# Editing a nanobody against an Immunity protein 30 domain-containing protein

The target was an Immunity protein 30 domain-containing protein from Thermoactinomycetaceae.

Target sequence: MNCLYSRLKRLLEITESEEYDIDSRNYPLLEKKCEAMIGEIRGYLETSASKDEIEDIIKSYPAIVYLLRVDLAFDLFHQAFMLGSLDKDVIIAFARFIYAYGPDWDEESKRIEEFVAENKLEEAVKIALSVKYD

Starting nanobody, numbered sequentially along the chain: EVKLVESGGGLVQPGGSLRLSCAASGFTGIVIASGWYRQTPGKQRDLVADIRRGGSTKYGDSVKGRFTISRDNTKNTVYLQMNSLKPEDTAVYYCARLDVGDLDETVYWGQGTQVTVSS

All structures here were computed, and every effect on binding is a prediction, not a measurement.

## Candidate 1: S56Y and D104W

The binder's S56, in CDR2, hydrogen-bonded to the backbone of target G102, while its D104, in CDR3, had no lasting contact. Introduced into this binder, S56Y with D104W was a predicted setback for binding.

Y56 lay against target P103 without the hydrogen bond, and W104 found no partner. A bulky ring may fit poorly beside this target loop, although the two edits were not separated. The starting design remained the incumbent, the best so far.

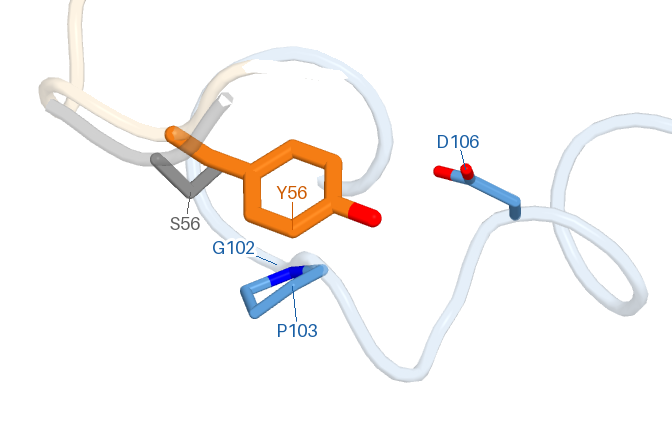
S56Y beside target G102, P103 and D106, with the old side chain gray, the new one orange and target residues blue. Each close-up shows one of several predicted models, with close polar atoms joined by dashes; the text goes by what most predictions agree on, which may be fewer bonds.

## Candidate 2: T106E

T106, in the binder's CDR3, did not engage the target. The T106E variant roughly kept its predicted affinity.

The glutamate made no lasting contact either, which probably explains why the added charge mattered little. The edit was not carried forward.

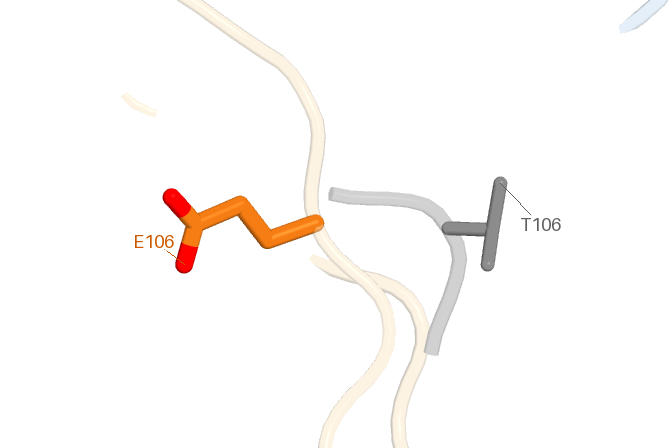
T106E, with the old binder laid onto the new pose and no target residue near enough to draw.

## Candidate 3: R52Y and G54S

In CDR2, R52 formed a salt bridge with target D106, hydrogen-bonded to the backbone of target Y99, and rested against Y99 and A100. The binder's G54 shared a backbone hydrogen bond with target A100. In the model, R52Y with G54S seemed to hurt binding severely.

The variant could not be placed reliably on the target. Tyrosine cannot supply arginine's charge, and serine might strain a backbone suited to glycine, so either edit could have been responsible. Both were dropped.

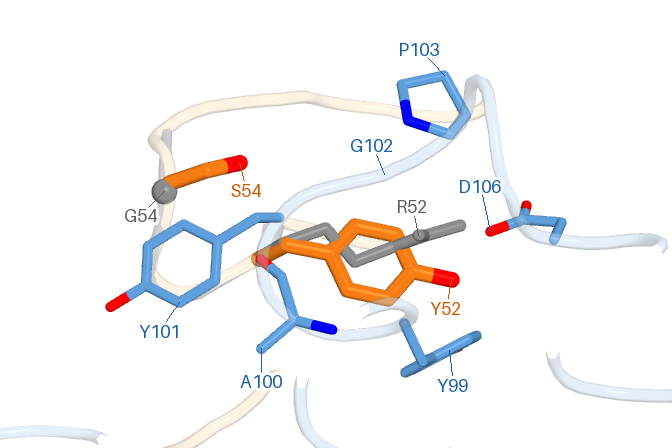
R52Y and G54S laid onto the earlier pose, with target Y99 through P103 and D106.

## Candidate 4: S56G

This edit removed the CDR2 hydroxyl that bonded to the backbone of target G102. The model's output for S56G was improved binding to the target.

G56 only grazed target P103. Elsewhere, binder I30 left target L67, binder D50 lost its hydrogen bond to target Y99, and binder E105 approached the like-charged target E113. These contacts do not explain the gain; perhaps glycine let CDR2 settle more comfortably against the target loop. The S56G variant became the incumbent.

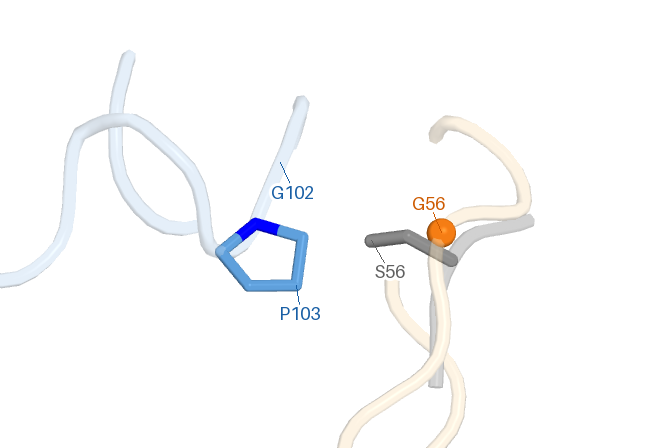
S56G beside target G102 and P103.

## Candidate 5: A33L and G101K

A33 in CDR1 brushed target Y99, and G101 in CDR3 brushed target P62. Introduced into the incumbent, A33L and G101K produced a computed loss in binding.

L33 pressed against target Y99, while K101 had no stable partner. Binder R52, K58 and L103 gained contacts with target G102, P103 and P62, respectively, but binder V100 came away from target Y66. The larger residues may have shifted the loops into a poorer fit despite the added contacts. Neither edit was kept.

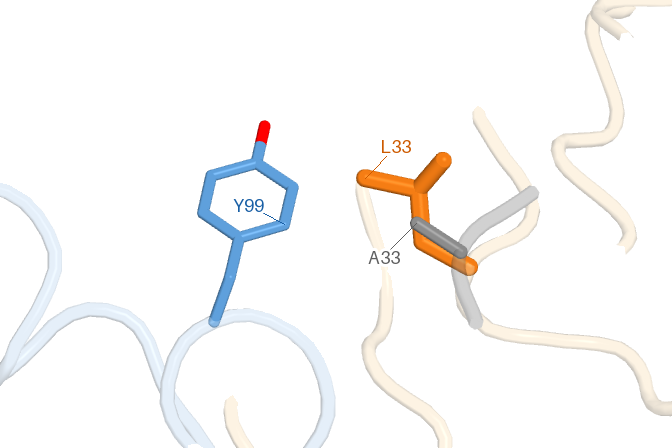
A33L beside target Y99.

## Candidate 6: R53F and D102F

R53 in CDR2 lay against target Y66 and Y101, hydrogen-bonded to the Y66 backbone, and paired its own backbone with that of target A100. D102 in CDR3 had no persistent contact. Set against the incumbent, the variant with R53F and D102F was a stronger predicted binder.

F53 gave up the bond to target Y66 but kept the backbone pairing and nestled among Y66, A100 and Y101. F102 made a backbone hydrogen bond to target R96, which binder I32 now also touched, and binder E105 moved away from target E113. A phenyl ring plausibly suits a patch lined with tyrosines, but neither edit was tested alone. Both entered the incumbent.

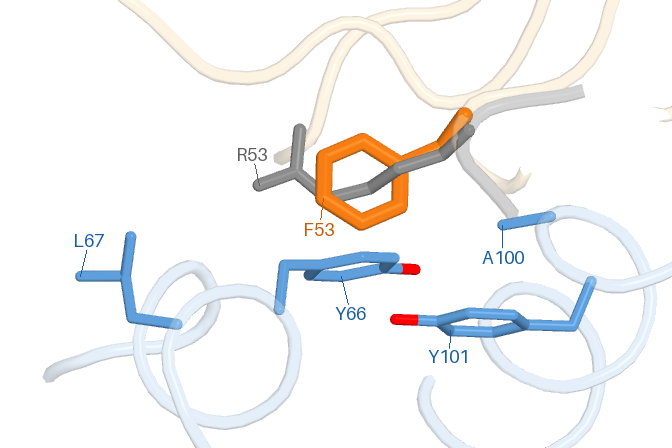
R53F among target Y66, L67, A100 and Y101.

## Candidate 7: I32Y and K58N

I32 in CDR1 sat against target Y66, R96, Y99 and A100. K58 in CDR2 lay along target P103 and formed a salt bridge with D106. Introduced into this binder, I32Y with K58N was a major setback for predicted binding.

Y32 gained a hydrogen bond to target R96 but no longer touched A100, and N58 lost hold of the target. The backbone bond from binder F53 to target A100 disappeared, as did the contact of binder L98 with target Y99. The missing salt bridge and crowding by tyrosine were both plausible causes. The incumbent stood.

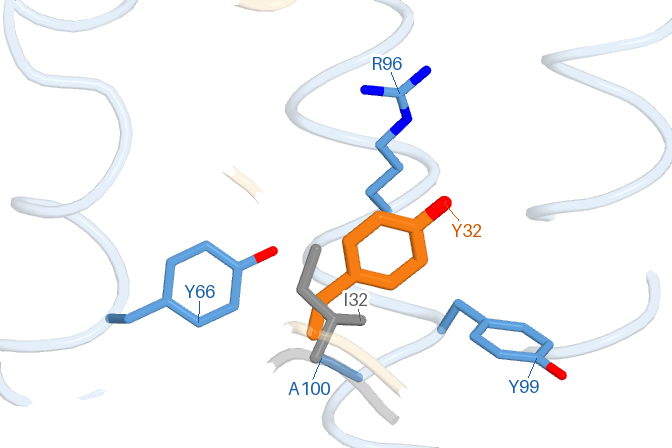
I32Y among target Y66, R96, Y99 and A100.

## Candidate 8: I32V and R52G

These edits shortened binder I32, beside target Y66, R96, Y99 and A100, and removed the R52 side chain that linked target Y99 and D106. The variant lost much of its predicted affinity.

No dependable binding arrangement emerged. Deleting arginine's charge and hydrogen-bond donors seemed a likelier cause than trimming one carbon from isoleucine, though the pair could not establish that. Both edits were discarded.

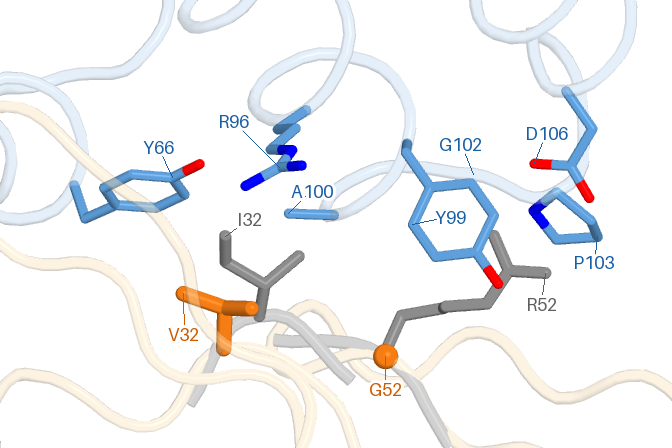
I32V and R52G laid onto the earlier pose, with target residues including Y66, R96, Y99 and D106.

## Candidate 9: G56R and G101E

The binder's G56 lightly touched target G102, and its G101 lightly touched target R96. In the model, G56R with G101E seemed to hurt binding.

R56 lay against target G102 and formed a salt bridge with target D104, while E101 had no steady partner. Binder I32 lost target R96, and binder V100 lost target P62 and Y66. Binder E105 reached target R96 but also neared the negative E113. The new salt bridge apparently did not repay the disturbed packing, and the incumbent stayed.

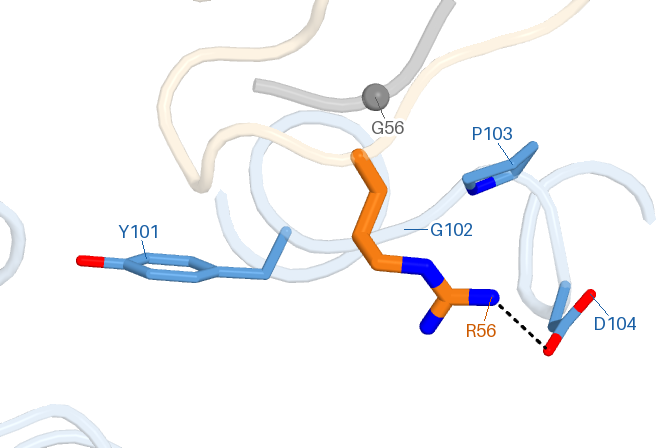
G56R beside target Y101, G102, P103 and D104.

## Candidate 10: D99P and G101E

In CDR3, D99 had no lasting target contact, and G101 only skimmed target R96. The model's output for D99P with G101E was essentially unaltered binding.

Neither new residue engaged the target, and neither was kept. Because G101E was tolerated here, G56R became the likelier cause of the previous loss, unless proline masked a cost of the glutamate.

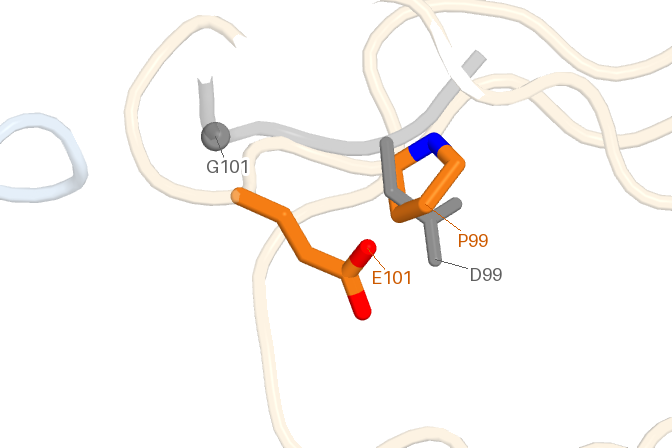
G101E and D99P, with no target residue near enough to draw.

## Candidate 11: R52S

The incumbent's R52 stretched across target Y99, A100 and P103, bonding to the Y99 backbone and pairing with D106. Introduced into the incumbent, R52S produced a large loss in predicted binding.

The model gave no trustworthy placement for the variant. As a single edit, this showed that R52 itself mattered. Serine is short and uncharged, so it presumably could not span the target backbone and the carboxylate as arginine's guanidinium group did. R52 was retained.

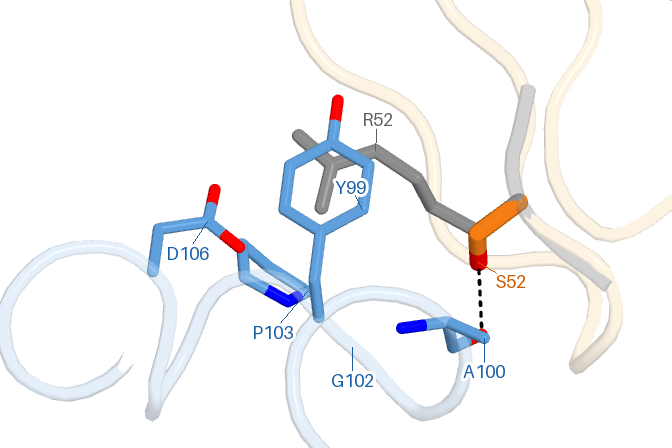
R52S with target Y99, A100, G102, P103 and D106.

## Candidate 12: I32V and R52E

Binder I32 was again shortened beside target Y66, R96, Y99 and A100, this time with a charge reversal at binder R52, the partner of target D106. Set against the incumbent, the variant was predicted to be a far weaker binder.

Its position on the target was uncertain. Glutamate would be expected to repel D106, and any contribution from valine remained unresolved. Neither edit went forward.

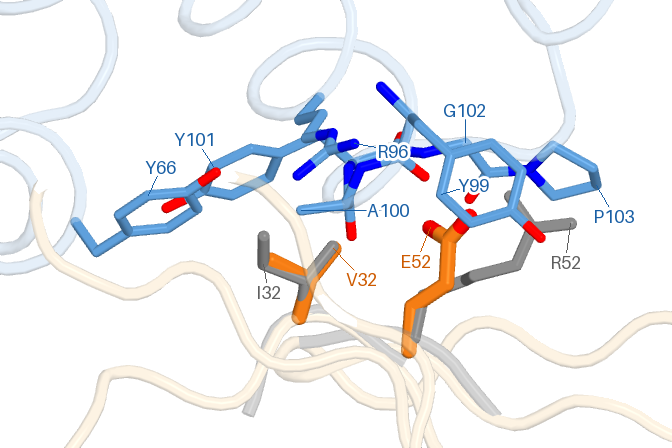
R52E and I32V laid onto the earlier pose, with target Y66, R96 and Y99 through P103.

## Candidate 13: V100L and F102G

In CDR3, V100 rested on target P62, A63 and Y66, and F102 made a backbone hydrogen bond to target R96. Introduced into this binder, V100L with F102G was a predicted improvement for binding.

L100 kept target A63 and Y66 and exchanged P62 for R96, while the binder's new G102 only brushed those last two. Binder L103 gained target K59 and P62, and R52 gained target G102, although I32 lost target Y66 and L98 lost target Y99. A longer aliphatic side chain and a more flexible loop may together have reseated CDR3. Both edits joined the incumbent.

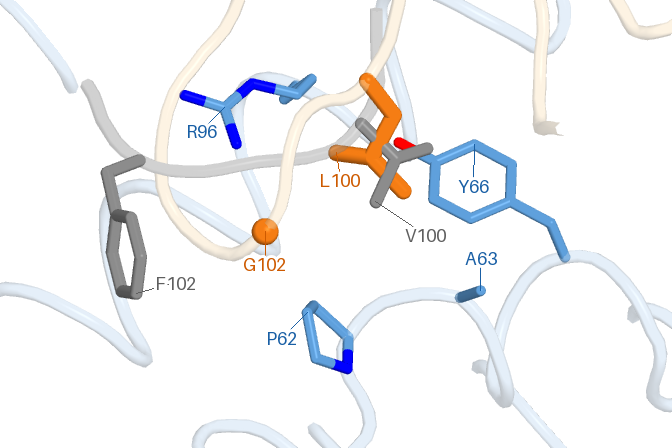
V100L and F102G with target P62, A63, Y66 and R96.

## Candidate 14: R52M and L98W

Binder R52 now covered target Y99, A100, G102 and P103 with its polar links intact, while L98 in CDR3 scarcely reached target Y99. The variant with R52M and L98W lost a great deal of computed affinity.

No reliable complex was obtained. Methionine offers length without charge, suggesting that nonpolar contact was insufficient at position 52, but the bulky tryptophan could also have interfered. The incumbent was unchanged.

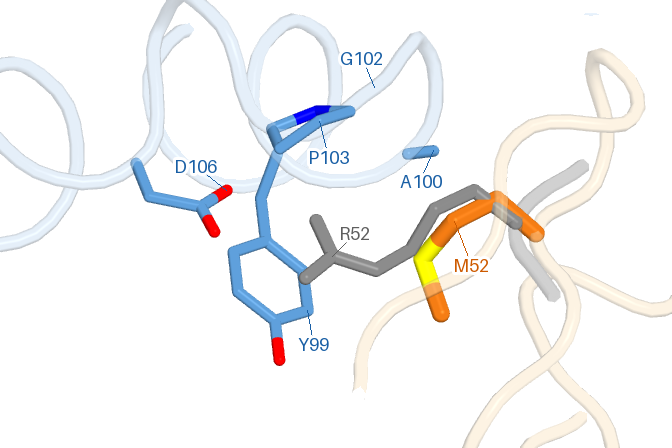
R52M with target Y99, A100, G102, P103 and D106.

## Candidate 15: R52K and E105R

Both edits changed salt-bridging residues: binder R52 paired with target D106, and E105 in CDR3 now paired with target R96. In the model, R52K with E105R seemed to hurt binding.

K52 kept the salt bridge and packing, and hydrogen-bonded to target Y99, though no longer to its backbone. R105 paired with target E113 but sat against the positive R96, which binder L100 no longer touched. Binder D50 and L98 regained target Y99, with D50 close to the like-charged target D106. Retaining a positive charge may explain why this loss was milder than others involving position 52. Either edit could have caused it, and neither was kept.

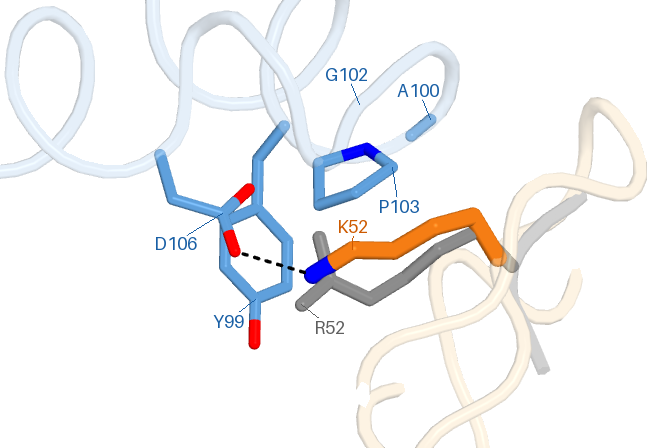
R52K with target Y99, A100, G102, P103 and D106.

## Candidate 16: I30Y and R52V

I30 in CDR1 leaned on target A63 and Y66, and binder R52 still joined target Y99 and D106. The model's output for I30Y with R52V was greatly impaired binding.

The variant had no credible bound position. A short, nonpolar valine probably could not replace arginine's polar links, and the effect of tyrosine could not be read separately. Both edits were rejected.

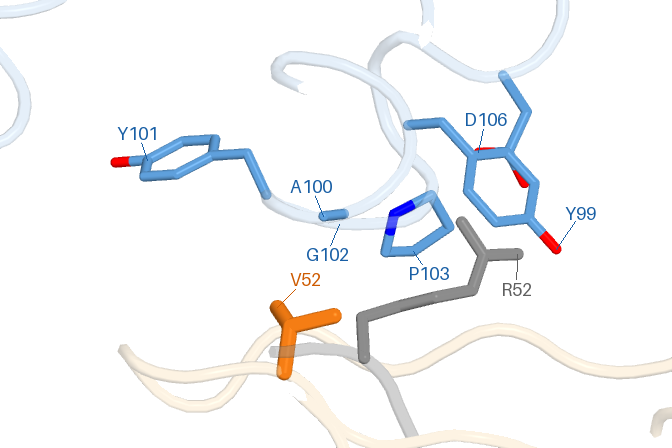
R52V with target Y99 through P103 and D106.

## The resulting design

Candidate 13 was the best overall, with far better predicted binding than the start. It carried R53F, S56G, V100L and D102G, the last reached by way of phenylalanine.

Final sequence: EVKLVESGGGLVQPGGSLRLSCAASGFTGIVIASGWYRQTPGKQRDLVADIRFGGGTKYGDSVKGRFTISRDNTKNTVYLQMNSLKPEDTAVYYCARLDLGGLDETVYWGQGTQVTVSS

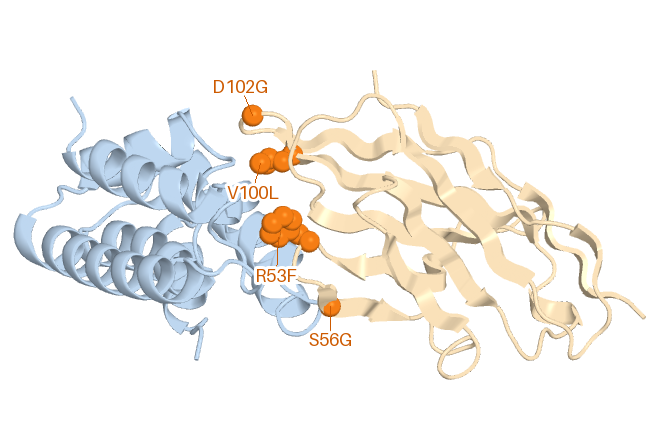
The final complex, with the target pale blue, the binder pale orange and side chains that differ from the start as orange spheres.

## What this target wants from a binder

The predictions favored a CDR2 anchored on target Y99 through D106. Arginine at binder position 52 had the clearest support, combining a backbone hydrogen bond with a salt bridge to target D106, which binder K58 also engaged. Binder F53 met the target's tyrosines, the backbones of positions 53 and 54 bonded to target A100, and glycine was preferred at 56.

Around that anchor, the favored design placed aliphatic side chains at binder positions 30, 32, 100 and 103 against the target surface containing P62, A63, Y66 and R96. It also had glycine at binder position 102 and glutamate at 105 opposite target R96. Most of these preferences rested on contacts or paired edits.

The predictions argued most strongly against replacing R52. More tentatively, they disfavored bulk at binder positions 32, 33 and 56, loss of the charge at 58, and a positive residue facing target R96.